The target is a DUF6794 domain-containing protein from Prevotellaceae, and the sequence shown may be a single domain of it.

Target sequence: MARCPKTAAEAFKRLDKRLSEGEKKAIRDAEDMVEFHFSLGLWIRNYWIHTGERENLESLLKDVGEPEFLIGDMASSAILDAYQKHLKE

Starting nanobody (VHH), numbered sequentially along the chain: QVQLVESGGGLVQAGGSLRLSCAASGFTSEIDSLWWYRQAPGKEREWVAAINIGEGETWYADSVKGRFTISRDNAKNTVYLQMNSLKPEDTAVYYCNVRVLIGLVLADRYWGQGTQVTVSA

All structures and binding effects here are model predictions, and experiments might show otherwise.

The first design introduces D32N in CDR1, where the binder's aspartate only grazes target F38. If tested, D32N is expected to come out ahead of the starting sequence. The asparagine forms a hydrogen bond to the F38 backbone, while binder E55 loses its packing against target L42. The gain probably arises because an amide can donate a hydrogen bond that a carboxylate cannot. This design becomes the reference, the best so far, on which further mutations are made and against which they are judged.

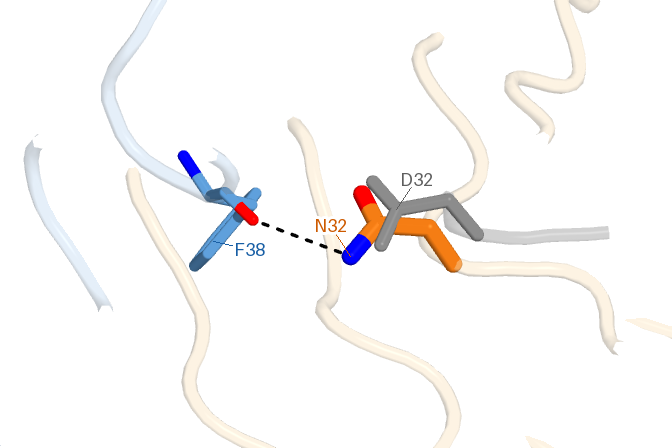
D32N beside target F38, with the old side chain in gray, the new one in orange and target residues in blue. Only one of the repeated predictions is pictured each time, with dashes for its possible hydrogen bonds; some don't hold up in repeat predictions, and the text doesn't count them.

E57D shortens a CDR2 glutamate that rests on target F38, forms a salt bridge with target R45 and lies near the like charge of target D73. Bearing this mutation, the binder is predicted to bind with about unchanged strength. The aspartate only brushes target F38, L42 and R45. Losing the salt bridge and packing may be offset by relief from the repulsion with D73. The reference keeps E57.

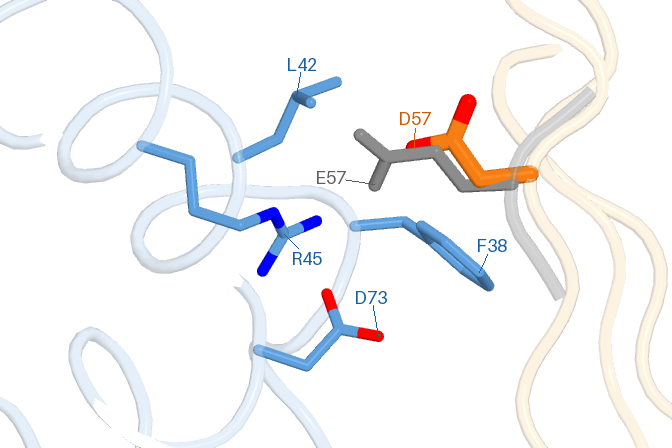
E57D with target F38, L42, R45 and D73.

L104S replaces a CDR3 leucine whose side chain lies against target R18, L19, L40 and W43 and whose backbone hydrogen-bonds to target E23 and L40. In silico, L104S should lower affinity. Serine keeps both backbone bonds but none of the packing. Binder V105 and L106 also lose their packing against target L19 and E23, respectively, while binder W59 reaches target V34 and the V105 backbone bonds to target S39. These gains apparently cannot replace the leucine's hydrophobic contact, and L104 stays.

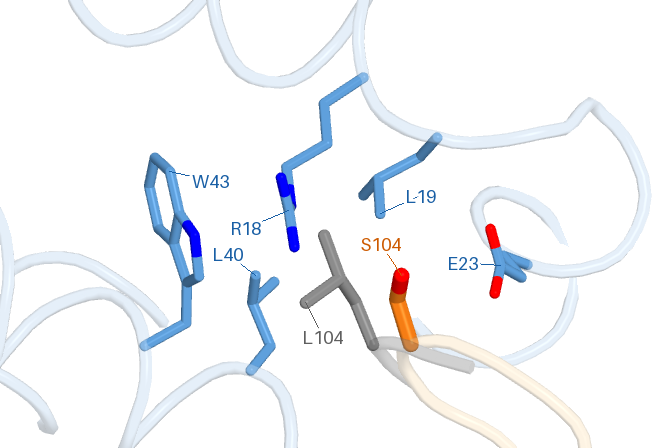
L104S among target R18, L19, E23, L40 and W43.

S33T+E57D alters two binder residues that rest on target F38: the CDR1 serine and the glutamate that pairs with target R45. When both mutations are introduced into the reference, predicted binding is greatly weakened. T33 still lies against F38, and D57 keeps only a marginal contact with it. Since E57D alone is neutral, the loss points to S33T, by itself or in combination. The added methyl group may crowd the aromatic ring, although the contacts do not show this. The pair is discarded.

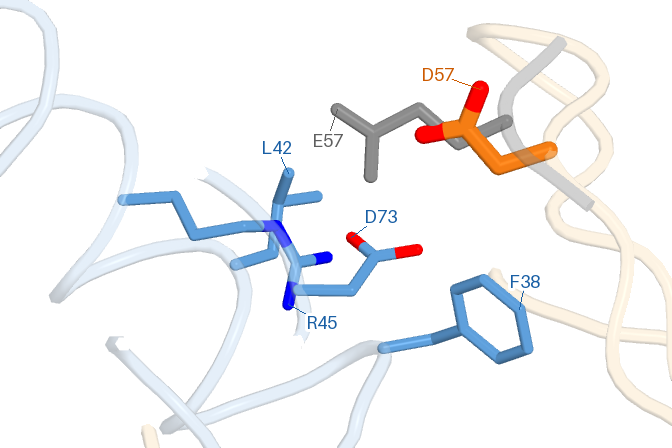
The E57D mutation of S33T+E57D, with target F38, L42, R45 and D73.

E55G removes a CDR2 side chain that, in the reference, hydrogen-bonds to target N46. With E55G on the binder, computed binding is flat. Glycine makes no lasting contact with the target, which suggests that the hydrogen bond is worth little, as is common for polar contacts that compete with water. The mutation is not carried forward.

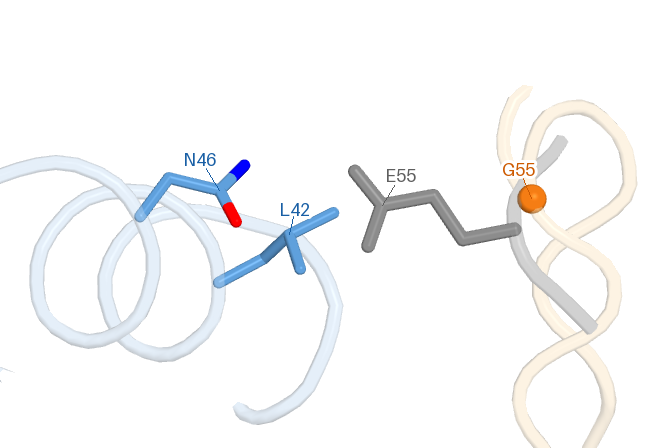
E55G near target L42 and N46.

I51Y places an aromatic ring at a CDR2 position that has only glancing contact with target F38. On this prediction, I51Y would make binding no different. The tyrosine is just as marginal to F38, so the extra bulk seems to add no useful surface to the interface. I51 is retained.

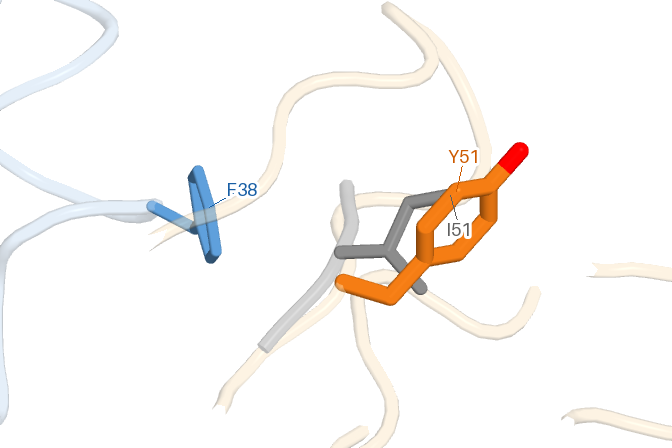
I51Y near target F38.

S33N+E57Y again changes the binder serine and glutamate that lie against target F38, taking away the charge that pairs with target R45. If tested, this design is expected to fall far behind the reference. No reliable bound arrangement emerges, so new contacts cannot be assigned and neither mutation can be singled out. The result is compatible with limited room at position 33, but the bulky tyrosine could also be responsible. Neither is kept.

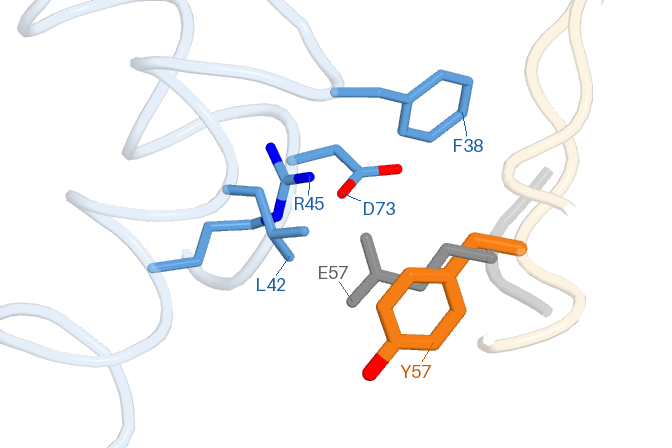
The E57Y mutation of S33N+E57Y, with target F38, L42, R45 and D73.

N32F exchanges the binder asparagine that bonds to the backbone of target F38 for a hydrophobic ring. Bearing N32F, the binder is predicted to bind much less strongly. The phenylalanine settles against target F38 and S39, but its side chain cannot form the hydrogen bond. Together with D32N, this suggests that the site suits a compact, neutral hydrogen-bond donor better than either a negative charge or extra packing. N32 remains.

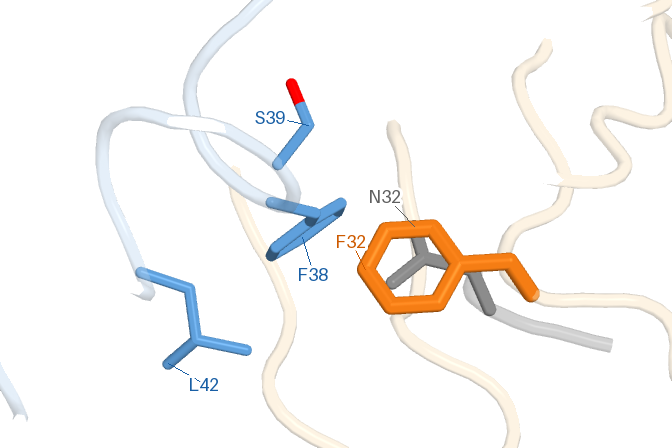
N32F with target F38, S39 and L42.

L101W enlarges a CDR3 leucine that sits against target S39. In silico, the mutation should lower affinity sharply. Tryptophan still contacts S39, and the backbone of binder L104 gains a hydrogen bond to that residue, but binder V105 parts from target L19. These modest changes do not explain so large a loss, though they hint that the indole displaces the neighboring stretch of CDR3. The reference keeps L101.

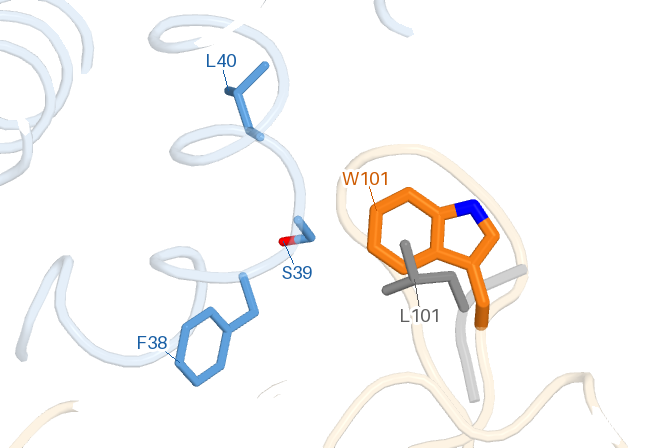
L101W with target F38, S39 and L40.

L104D puts a negative charge in place of the binder leucine that nestles among target R18, L19, L40 and W43. When it is introduced into the reference, modelled binding is weakened. The aspartate keeps the backbone bonds to target E23 and L40, and it lies against R18 and forms a salt bridge with it. However, it gives up the packing with L19, L40 and W43 and brings its charge close to that of E23. The ion pair appears to be poor compensation in this largely hydrophobic patch, and the mutation is dropped.

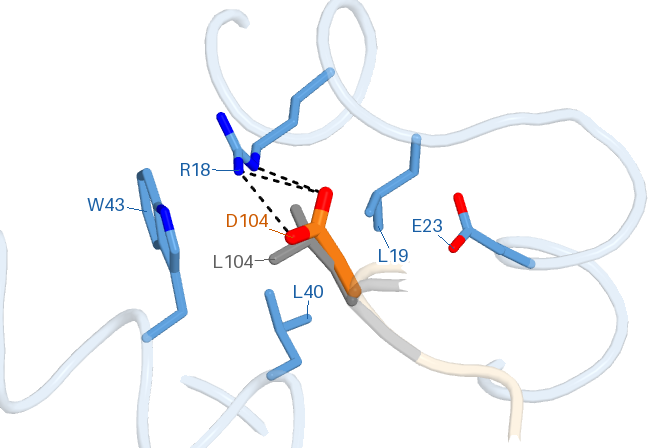
L104D among target R18, L19, E23, L40 and W43.

L104N replaces the same leucine, in contact with target R18, L19, L40 and W43, with a neutral amide of similar size. With L104N on the binder, predicted binding is far down against the reference. The complex cannot be modelled with confidence, so contacts do not explain why asparagine fares worse than serine or aspartate. All three polar replacements lose ground, which argues that the position needs a hydrophobic side chain. L104 is retained.

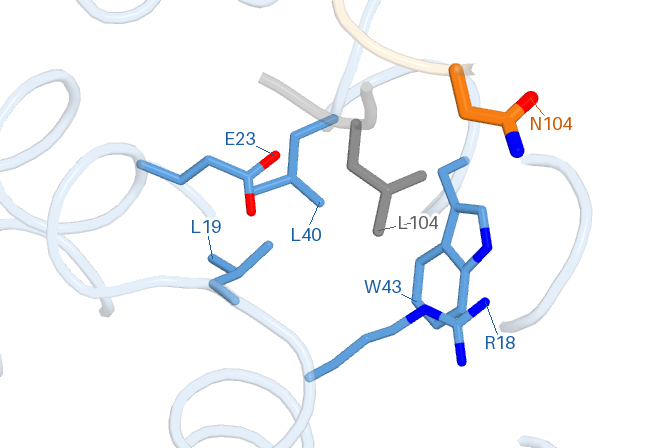
L104N overlaid on the reference pose, with target R18, L19, E23, L40 and W43.

N32W+W35M changes two CDR1 residues, the asparagine bonded to the backbone of target F38 and the tryptophan that covers target V34 and F38. On this prediction, the pair would make binding much weaker. The binder has no dependable placement on the target, and the two effects cannot be separated. A large ring at position 32 may repeat the problem seen with N32F, while methionine could give up aromatic packing at position 35. Both mutations are set aside.

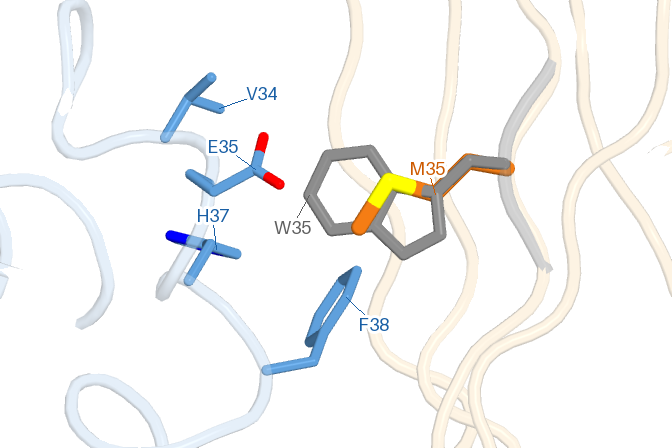
The W35M mutation of N32W+W35M overlaid on the reference pose, with target V34, E35, H37 and F38.

E57K reverses the charge of the binder glutamate that lies on target F38, within reach of both target R45 and D73. If tested, E57K is expected to come out level with the reference. Lysine leaves F38, packs against D73 and forms a salt bridge with it, and now meets a like charge in R45. Either charge at this position thus finds both an attractive and a repulsive neighbor, which may explain the even trade. The reference is unchanged.

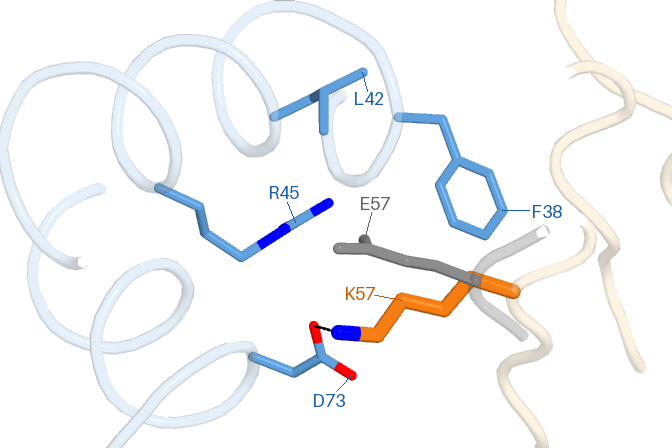
E57K with target F38, L42, R45 and D73.

G103S+R109E modifies CDR3 at a glycine that only skims target E23 and at an arginine that rests against target E35 in a salt bridge. Bearing both mutations, the binder is predicted to bind more strongly. S103 forms a hydrogen bond to E23, whereas E109 has no persistent contact with the target. A hydroxyl is a good partner for a carboxylate and could help secure the loop, but neither mutation is examined alone, so the gain belongs to the pair. Both join D32N in the new reference.

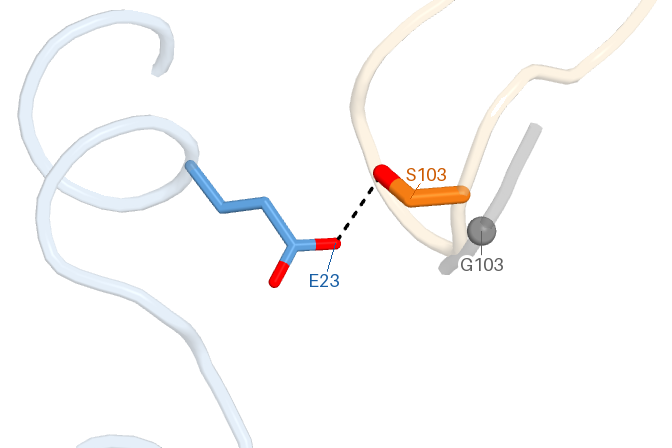
The G103S mutation of G103S+R109E, beside target E23.

W59I substitutes a smaller, branched side chain for a CDR2 tryptophan that spans target V34, H37, F38 and D73. In silico, W59I should raise affinity. Isoleucine keeps only the contacts with H37 and F38, and binder E57 gains a hydrogen bond to H37. Elsewhere, binder A50 loses contact with F38, and binder E109 comes near the like charge of target E35. The smaller residue may let CDR2 settle more favorably around H37, although these mixed changes give no clear explanation. W59I is carried into the reference.

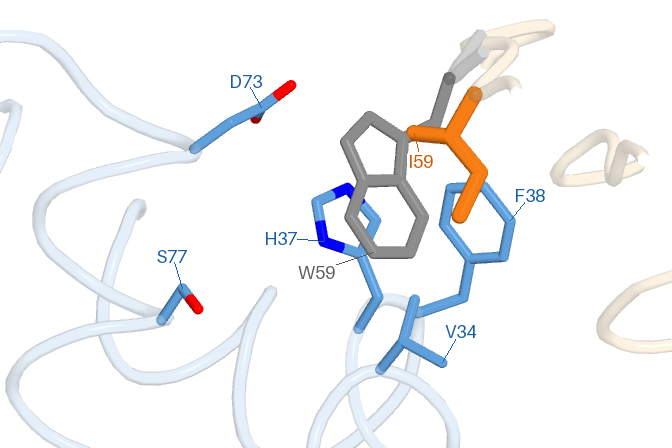
W59I with target V34, H37, F38, D73 and S77.

E57M removes the charge from a binder glutamate that now hydrogen-bonds to target H37, in addition to touching target F38, pairing with R45 and lying near D73. When it is introduced into the reference, predicted binding is essentially unchanged. Methionine lies against target F38 and L42. This hydrophobic contact and the end of the repulsion with D73 plausibly balance the lost polar bonds. E57 stays.

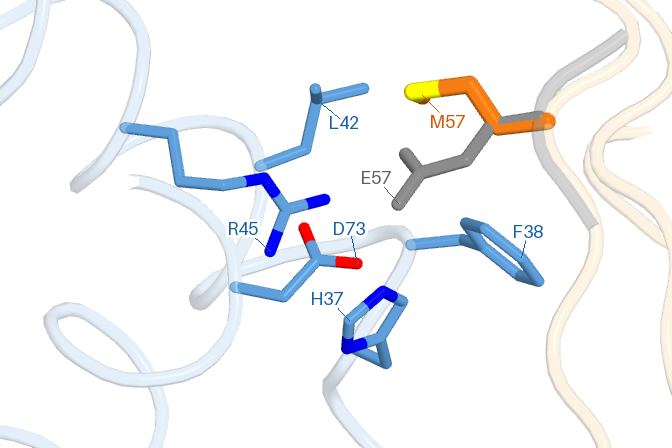
E57M with target H37, F38, L42, R45 and D73.

W35F reduces the size of the CDR1 ring that covers target V34 and F38. With W35F on the binder, computed binding is flat against the reference. Phenylalanine keeps V34 and touches target E35 in place of F38. Binder R99 trades its hydrogen bond to the E35 backbone for a salt bridge with the side chain, and binder L104 loses its backbone bond to target E23. A smaller aromatic residue seems adequate, with gains and losses roughly cancelling. The reference retains W35.

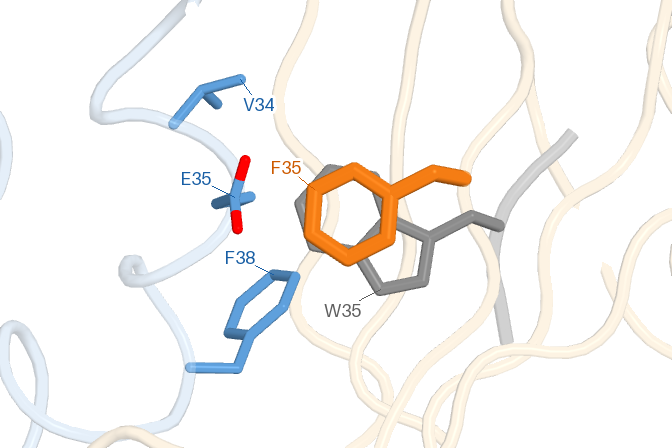
W35F with target V34, E35 and F38.

I59L+E109W changes the binder isoleucine that contacts target H37 and F38, along with the binder glutamate near the like charge of target E35. On this prediction, the pair would make no real difference to binding. L59 keeps H37 but exchanges F38 for target V34, and W109 rests on E35 without the charge conflict. Both mutations may be neutral, or their effects may offset each other. Neither is adopted.

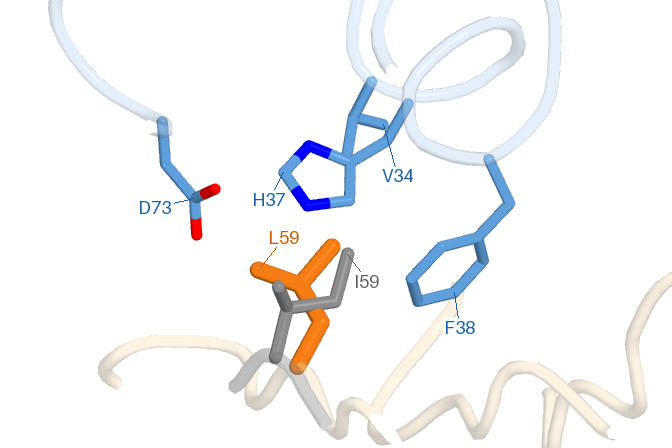
The I59L mutation of I59L+E109W, with target V34, H37, F38 and D73.

The best design overall is D32N+W59I+G103S+R109E. It is predicted to bind far better than the starting nanobody, and its interface is modelled with confidence.

Final sequence: QVQLVESGGGLVQAGGSLRLSCAASGFTSEINSLWWYRQAPGKEREWVAAINIGEGETIYADSVKGRFTISRDNAKNTVYLQMNSLKPEDTAVYYCNVRVLISLVLADEYWGQGTQVTVSA

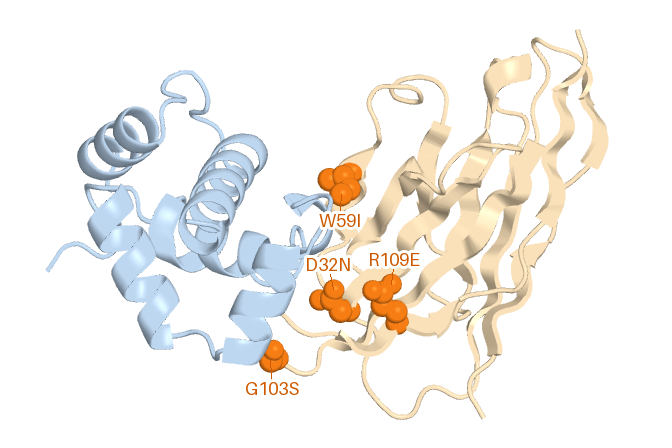
The whole final complex, with the target in pale blue, the binder in pale orange and the side chains that differ from the start as orange spheres.

The predictions favor a binder that holds two areas of this target. The first centers on target F38, together with V34 and H37, and is met by binder N32, S33, W35, N52, E57, I59 and framework W47. Position 32 does best with a compact amide that can bond to the F38 backbone, and position 33 is safest as serine. Position 35 accepts either tryptophan or phenylalanine, and at position 59 a branched aliphatic side chain is preferred to tryptophan.

The second area, formed by target R18, L19, E23, I27, F36, L40 and W43, receives CDR3. Here the predictions favor a hydrophobic leucine at binder position 104, next to V105, which also packs into this surface. Target E23 accepts hydrogen bonds from the loop backbone and from binder S103, although the benefit of that serine is seen only in combination with R109E.

The changes to avoid, on these predictions, are polar or charged residues at binder position 104, large aromatic rings at 32 and 101, and probably added bulk at 33. Binder positions 51, 55 and 57 tolerate the single mutations examined without gaining from them, and the salt bridges from positions 57 and 109 to target R45 and E35 appear dispensable. Well-fitted hydrophobic side chains and well-placed hydrogen bonds seem to matter more to predicted binding than extra bulk or ion pairs.